Fitting a minibinder to the surface of YvaP

A binder for YvaP, a putative HTH-type transcriptional regulator from the Terrabacteria group, faces a chemically mixed site. Nonpolar side chains on helices lie beside charged groups, serines and loops with exposed backbone. The problem is to cover the former without stripping water from polar atoms that then find no partner. All structures and binding effects described here come from computation, not from laboratory measurement.

Target sequence: MKNFEMCPRFEKAVDLLSKRWVALIVFVLIPGPCRFGEIESCLSNLSGKVLSDRLKELENEGIVQRTVYPDIPVRIEYSLTAKGTALAPILKEIGNWSSEWVELGAGSPS

Starting minibinder, 66 residues: SRAEELKSEIRAMLDRYKDHPNLGKVLEEALDLKKKILEISNPEEKRSVLKFFEREFREFLKRIFQ

Predicted complex (target, then binder):
Amino acid sequence: MKNFEMCPRFEKAVDLLSKRWVALIVFVLIPGPCRFGEIESCLSNLSGKVLSDRLKELENEGIVQRTVYPDIPVRIEYSLTAKGTALAPILKEIGNWSSEWVELGAGSPS
Amino acid sequence: SRAEELKSEIRAMLDRYKDHPNLGKVLEEALDLKKKILEISNPEEKRSVLKFFEREFREFLKRIFQ
């Protein structure tokens, strides 16, 4: 294995964060827990299937916690774990960098 | 009161970014505000301000992503 190919943790993190909606889902969860519909309504161009897939991936990675409350009907909430909250400084720097350096084409809304 | 001051700060912060959002700065200021909210000693007051923050932040995100 070459040196650059021996960074599986870094590569896994980059792969996860490179998925379009992962960073924004974490962003939405910063203030506190959300139900599925609340996340979906914040990210209007995100389909329910993609949101479900991303939340499952984030849960499997220990970034998001899915909590089932025994209400009638059952209430399901998504929240950030300590691991998920630790992404906030990284997302902050992505936001700062993108605001300064990323150009959008003419006529793109902001 | 401290709660009313923080609610005013939350609205002022979100208003600054409503037309020209910088998600990095929004996130930085949101984390700072959440820290201040969590430092409130009165539990009912803390919960009230945190719930207000959650609602206002989500409404802001709906507007800038739609």
């Amino acid at each position: 294995m070459k040196n650059f190919e021996m960074c599986p943790r870094f590569e896994k993190a980059v792969d996860l964060l490179s998925k379009r909606w992962v960073a924004l889902i974490v962003f939405v969860l910063i203030p506190g827990p959300c139900r599925f519909g609340e996340i979906e309504s914040c990210l209007s161009n995100l389909s329910g299937k993609v949101l479900s897939d991303r939340l499952k991936e984030l849960e499997n990675e220990g970034i998001v916690q899915r909590t089932v409350y025994p209400d009638i009907p059952v209430r399901i909430e998504y929240s950030l774990t300590a691991k998920g909250t630790a992404l906030a400084p990284i997302l902050k720097e992505i936001g700062n960098w993108s605001s300064e350096w990323v150009e959008l084409g003419a006529g793109s809304p902001s | 009161s401290r709660a009313e001051e923080l609610k005013s700060e939350i609205r002022a912060m979100l208003d600054r970014y409503k037309d020209h959002p910088n998600l990095g700065k929004v996130l930085e200021e949101a984390l700072d505000l959440k820290k201040k909210i969590l430092e409130i000693s009165n539990p009912e007051e803390k919960r009230s301000v945190l719930k207000f923050f959650e609602r206002e932040f989500r409404e802001f995100l709906k507007r800038i992503f739609q």

The binder meets the target mainly through its second and third helices. Each variant is made from the best design so far, called the parent, and is compared with it.

The first variant combines L23F, F57Y and F65L. Binder L23, on helix 2, touches target F27. On helix 3, F57 lies against target F27 and P31, while F65 meets target L24 and L43 and hydrogen-bonds through its backbone to target S44. Binding rises, per the model, and all three substitutions are carried forward. F23 and Y57 keep the old contacts, and Y57 adds a hydrogen bond to the backbone of target F27, whereas L65 only grazes target C42, L43 and N45. The tyrosine hydroxyl is a plausible source of the gain, but its effect is not isolated.

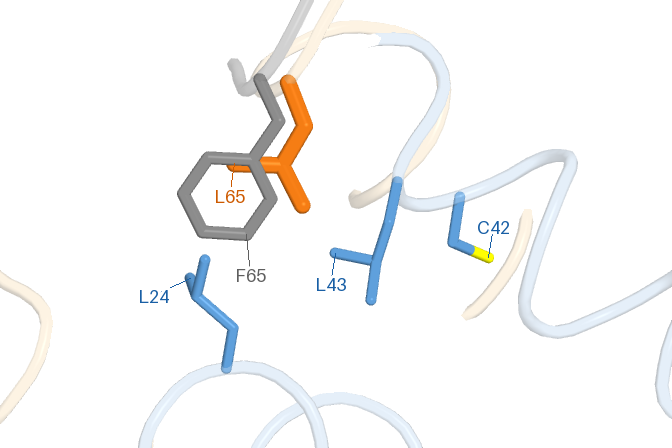
F65L near target L24, C42 and L43, with the old side chain gray, the new one orange and target residues blue. Only one of the repeated predictions is pictured each time, with dashes for its possible hydrogen bonds; some don't hold up in repeat predictions, and the text doesn't count them.

E28Y and L61F replace a glutamate resting against target K92 and a leucine covering target F27 and V28. This variant should bind less avidly than the parent and is set aside. It cannot be placed reliably on the target, so its contacts are unknown. Lost charge attraction near the lysine and crowding at binder position 61 are both possible.

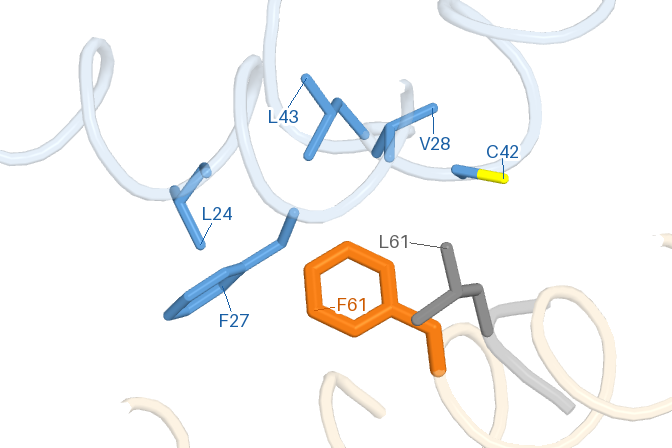
L61F with target L24, F27, V28, C42 and L43.

The next variant carries K34G, F53Y and L61H. Binder K34 hydrogen-bonds to the backbone of target I30, both K34 and F53 touch target P31, and L61 meets target F27 and V28. The set is predicted to be strongly detrimental, and the parent stands. No dependable bound arrangement emerges. Glycine removes a side chain and tends to weaken helices, and histidine brings polar atoms to a nonpolar patch, so several causes are plausible.

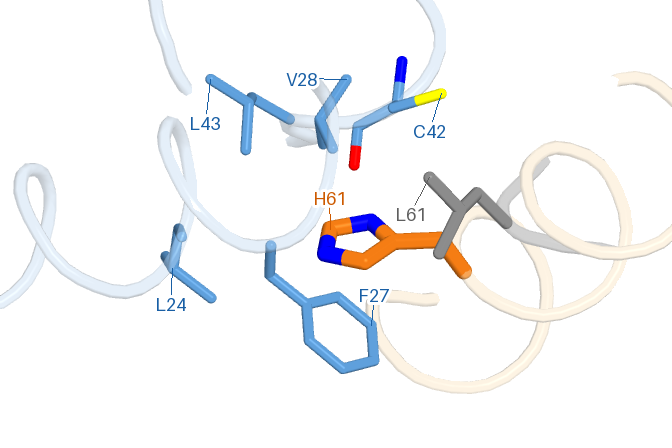
L61H with target L24, F27, V28, C42 and L43.

R58Y and K62Y exchange two basic residues of helix 3. R58 hydrogen-bonds to the backbone of target P33 and touches target C42, while K62 lies along target S41 and C42. The prediction is a worse binder, which is not kept. Y58 settles against target V28, C34 and C42 without the hydrogen bond, and Y62 scarcely reaches target S41. Long, flexible side chains may follow this edge of the site better than rigid rings.

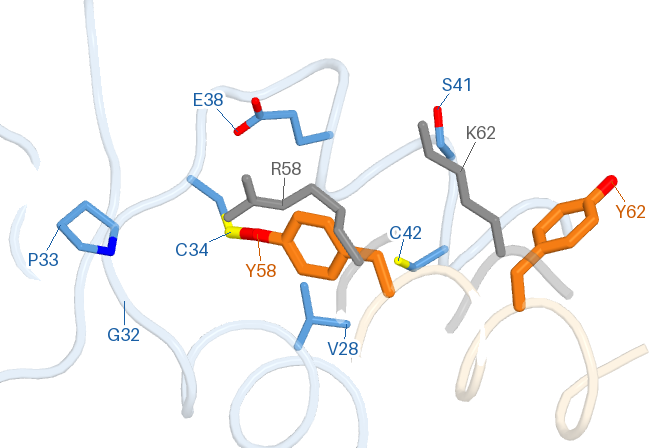
R58Y and K62Y with target V28, G32, P33, C34, E38, S41 and C42.

Y17H and H20G alter helix 1 and the following loop, where neither original residue makes lasting contact with the target. In the model the pair seems favorable to binding, and both substitutions join the parent. The new residues make no lasting contact either, so contacts do not explain the gain. Glycine may let the loop turn more easily into helix 2.

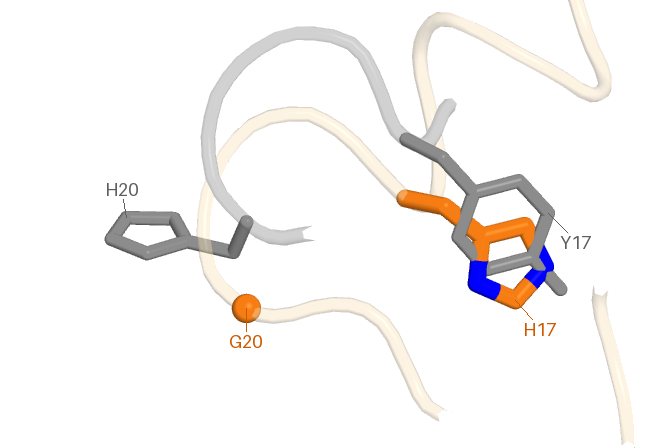
Y17H and H20G, with no target residue near enough to be drawn.

L61A, made alone, shortens the leucine lying against target F27 and V28. Predicted binding is better than that of the parent, and A61 is carried forward. The alanine only brushes target F27 and C42, but contacts shift elsewhere. Binder F23 now reaches target A23, V26 reaches target F27, and L31 takes over from L27 against target A88. Binder N22 loses its packing against target S99, and R58 loses a hydrogen bond to the backbone of target V28. A smaller side chain probably lets the helices settle differently, showing how less contact at one position can benefit the whole interface.

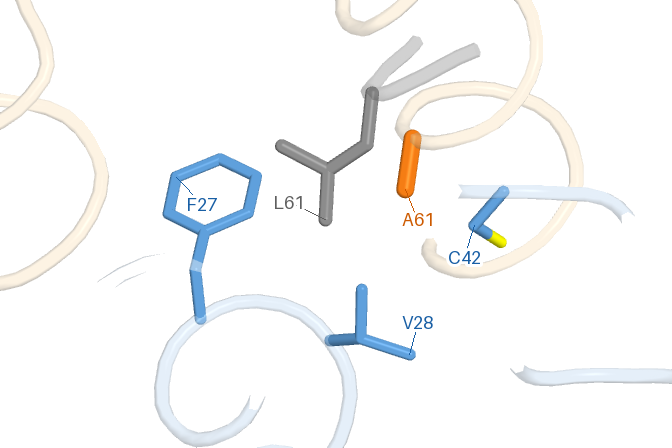
L61A with target F27, V28 and C42.

R58K and Q66F change an arginine that now forms a salt bridge with target E38 and a terminal glutamine that hydrogen-bonds to target S44. Binding drops sharply, per the model, and the variant is discarded. K58 keeps the salt bridge and also touches target C34, while F66 rests on target S44 without a hydrogen bond. Losing that bond is a likely cost, although lysine may also be an imperfect stand-in for arginine.

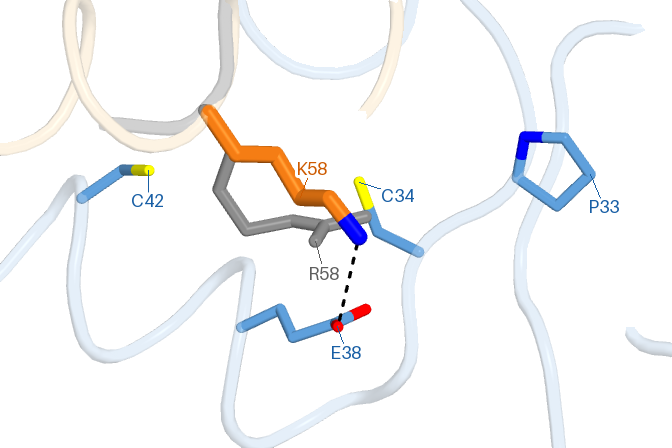
R58K with target P33, C34, E38 and C42.

K34S acts alone on the lysine that bonds to the backbone of target I30 and leans on target P31. The resulting binder should hold the target less avidly than the parent, so the lysine stays. S34 makes only glancing contact with those residues. Serine can donate a hydrogen bond, but it appears too short to deliver one here or to replace the packing of the lysine's hydrocarbon stem.

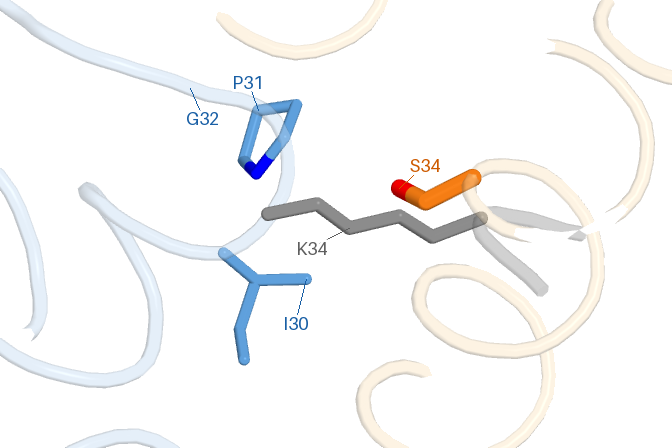
K34S with target I30, P31 and G32.

K34I, E54Y and K62Y replace that same lysine, a glutamate lying over target P31 and G32, and the lysine beside target S41 and C42. Together they are predicted to be highly detrimental, and none is retained. I34 touches target P31 but lacks the hydrogen bond, Y54 keeps the glutamate's contacts, and Y62 only skims its neighbors. Binder L31, Y57 and F60 gain contacts with target T85, I30 and F27, respectively. This added packing apparently cannot offset what is lost.

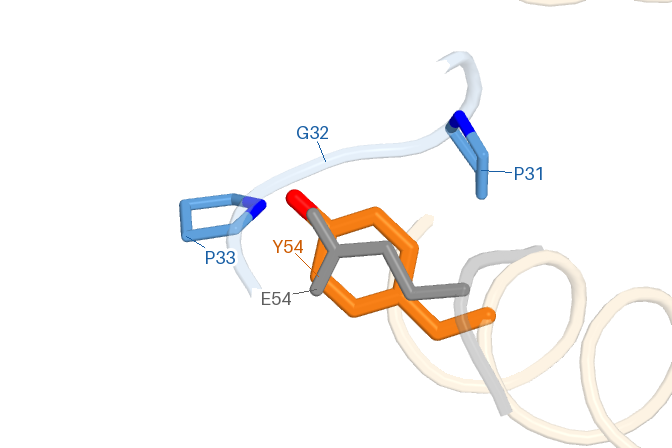
E54Y with target P31, G32 and P33.

F53L, E54M and L65M all fall on helix 3. In the parent, F53 touches target P31, E54 touches target P31 and G32, and L65 now rests on target F27. The computed result is a worse binder, leaving the parent in place. Yet L53 keeps its contact, M54 extends to target P33, and M65 spreads over target L24, F27, V28 and C42. The contacts do not account for the loss, though ordering two flexible methionines may carry a cost.

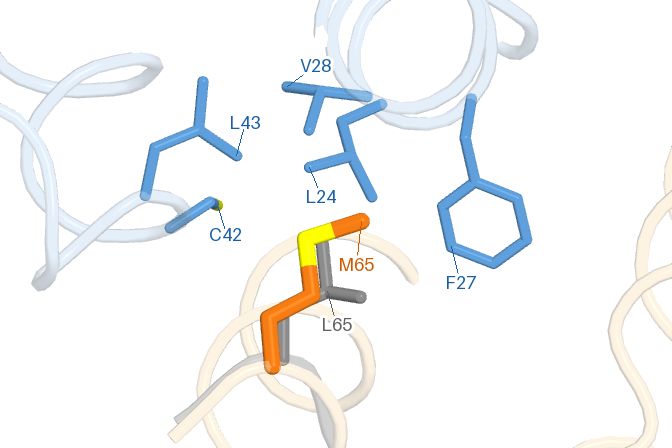
L65M with target L24, F27, V28, C42 and L43.

K34F, E54D and Y57W change three residues that touch target P31. K34 also bonds to the backbone of target I30, E54 meets target G32, and Y57 covers target F27 and V28 while bonding to the former's backbone. The combination seems very unfavorable in the model and is dropped. W57 keeps its hydrogen bond but loses target V28, D54 loses target G32, and F34 merely grazes target I30. Binder R58 gains target C34, while F23 leaves target A23. The fit around the proline probably loosens from several sides.

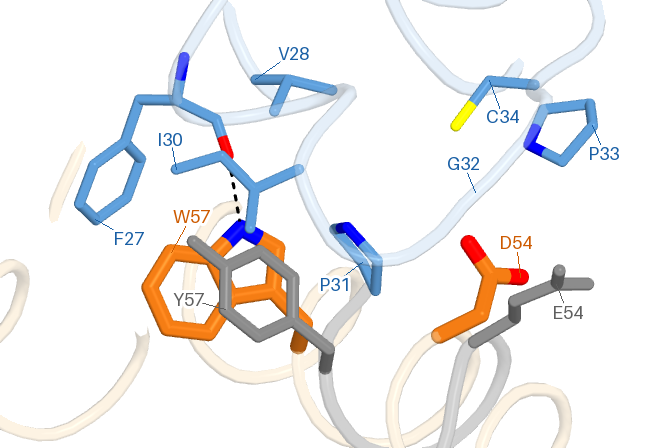
Y57W and E54D with target F27, V28, I30, P31, G32, P33 and C34.

K34F is next paired with A61L, replacing the lysine bonded to target I30 and the alanine lightly touching target F27 and C42. Predicted binding is far worse than that of the parent, which is retained. The model finds no trustworthy placement for this variant. Removing the lysine and restoring the leucine both run against the earlier single substitutions, so each may contribute.

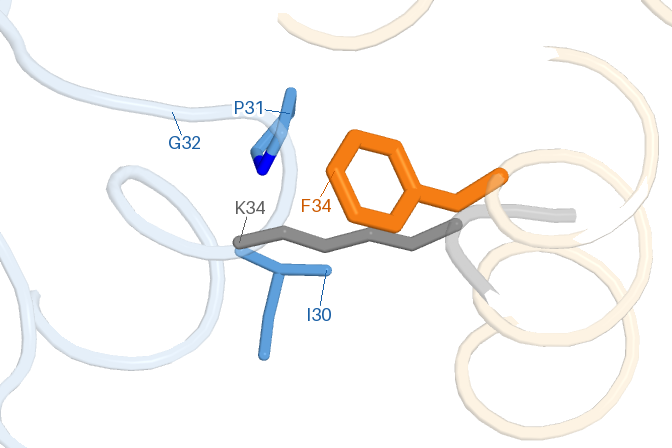
K34F with target I30, P31 and G32.

V26W enlarges a helix 2 valine that sits against target F27. Binding falls steeply, per the model, and the valine is kept. W26 still touches target F27, but binder F23 loses its contact with target A23. The bulky indole may act as a wedge that holds this end of the helix away from the target.

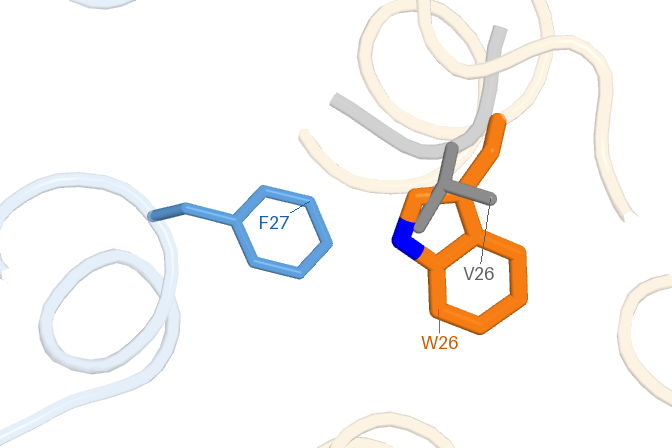
V26W with target F27.

F60W and K62R enlarge a phenylalanine that just reaches target F27 and the lysine along target S41 and C42. The variant is expected to bind less avidly than the parent and is not adopted. W60 meets target F27 more fully, but R62 retains only target S41. Binder I64 also loses target F27, and F23 loses target A23. The larger ring may win its contact at its neighbors' expense, though the arginine could share the blame.

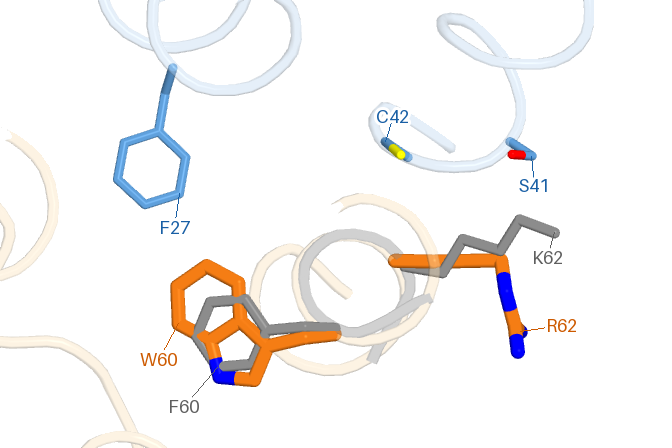
K62R and F60W with target F27, S41 and C42.

L31F, E54A and Q66V are spread across the interface. Binder L31 spans target I30 and A88, E54 covers target P31 and G32, and Q66 bonds to target S44. The substitutions are predicted to be detrimental, so the parent is unchanged. F31 trades target I30 for T85, and binder L27 joins it on target A88. A54 and V66 hardly reach target P31 and S44, respectively. Thinner packing and the missing hydrogen bond could each matter.

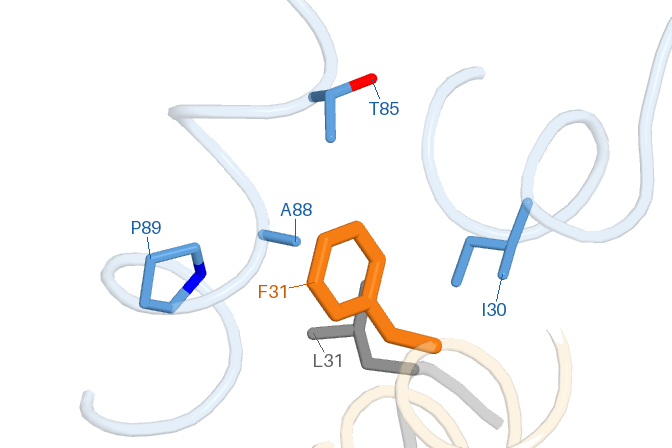
L31F with target I30, T85, A88 and P89.

V26I adds one carbon to the valine against target F27. The prediction is essentially no change in binding, and the parent keeps V26. I26 makes the same contact. This position seems to have room for a slightly larger branched side chain, though not for tryptophan.

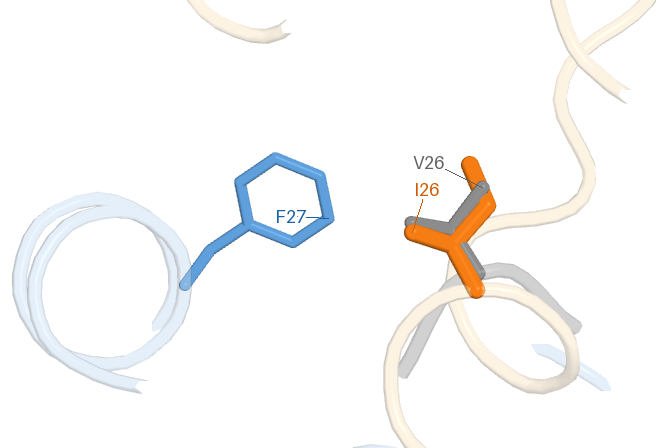
V26I with target F27.

L31G, K62N and I64A shorten three side chains. L31 touches target I30 and A88, K62 touches target S41 and C42, and I64 touches target F27. As modelled, the set seems strongly unfavorable, and it is rejected. G31 and A64 make no lasting contact, while N62 hydrogen-bonds to the side chain and backbone of target S41 and touches target C42. New hydrogen bonds, which must compete with water, probably cannot repay the lost nonpolar packing and a glycine within a helix.

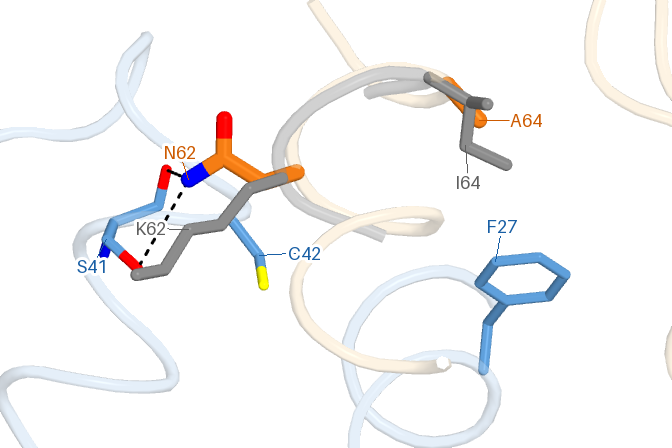
K62N and I64A with target F27, S41 and C42.

F23I and Q66W replace the ring spanning target A23 and F27 and the glutamine bonded to target S44. Computed binding is far worse than that of the parent, and neither substitution is kept. I23 reaches only target F27, and W66 lies against target S44 with no hydrogen bond. Both the shorter reach and the lost polar pairing may contribute.

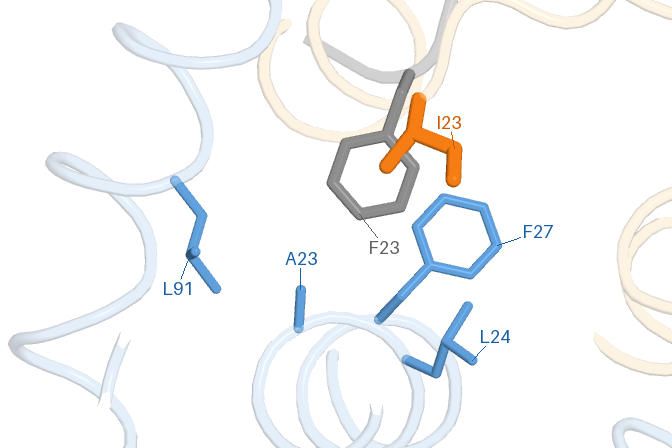
F23I with target A23, L24, F27 and L91.

The best design overall carries Y17H, H20G, L23F, F57Y, L61A and F65L. It is predicted to bind far better than the starting design, and its interface is modelled with confidence.

Final sequence: SRAEELKSEIRAMLDRHKDGPNFGKVLEEALDLKKKILEISNPEEKRSVLKFFEREYREFAKRILQ

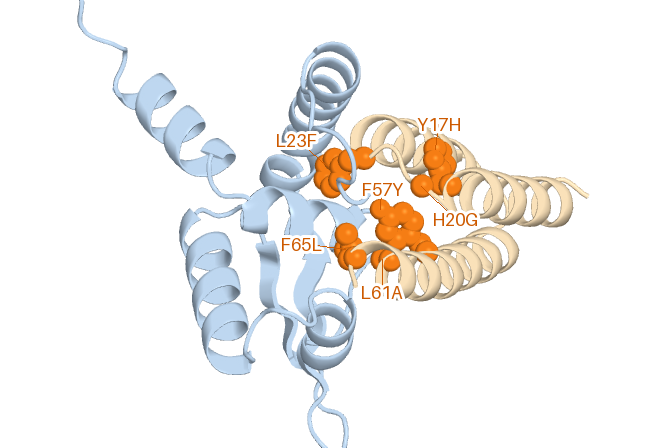
The final complex, with the target pale blue, the binder pale orange and side chains that differ from the start as orange spheres.

The predictions favor a binder that surrounds target F27 with fitted nonpolar side chains, here F23, V26, L27, Y57, I64 and L65. Binder L27 and L31 extend this patch over target I30, A88, L91 and K92. Size matters as much as hydrophobicity. Single substitutions favor alanine over leucine at binder position 61, and valine or isoleucine over tryptophan at position 26.

Around target P31, the favored design packs K34, F53, E54 and Y57, with the long lysine and the tyrosine hydrogen-bonding to target backbone. Its rim stays polar: R58 pairs with target E38, K62 lies along target S41 and C42, E28 meets target K92, and N22 and Q66 bond to target S99 and S44, respectively. Among these residues only K34 is tested alone, so the other preferences are less certain, as is the separate value of H17 and G20 outside the interface. The predictions argue against crowding target F27, placing glycine within the contact helices, and trading hydrogen-bonding side chains for nonpolar bulk.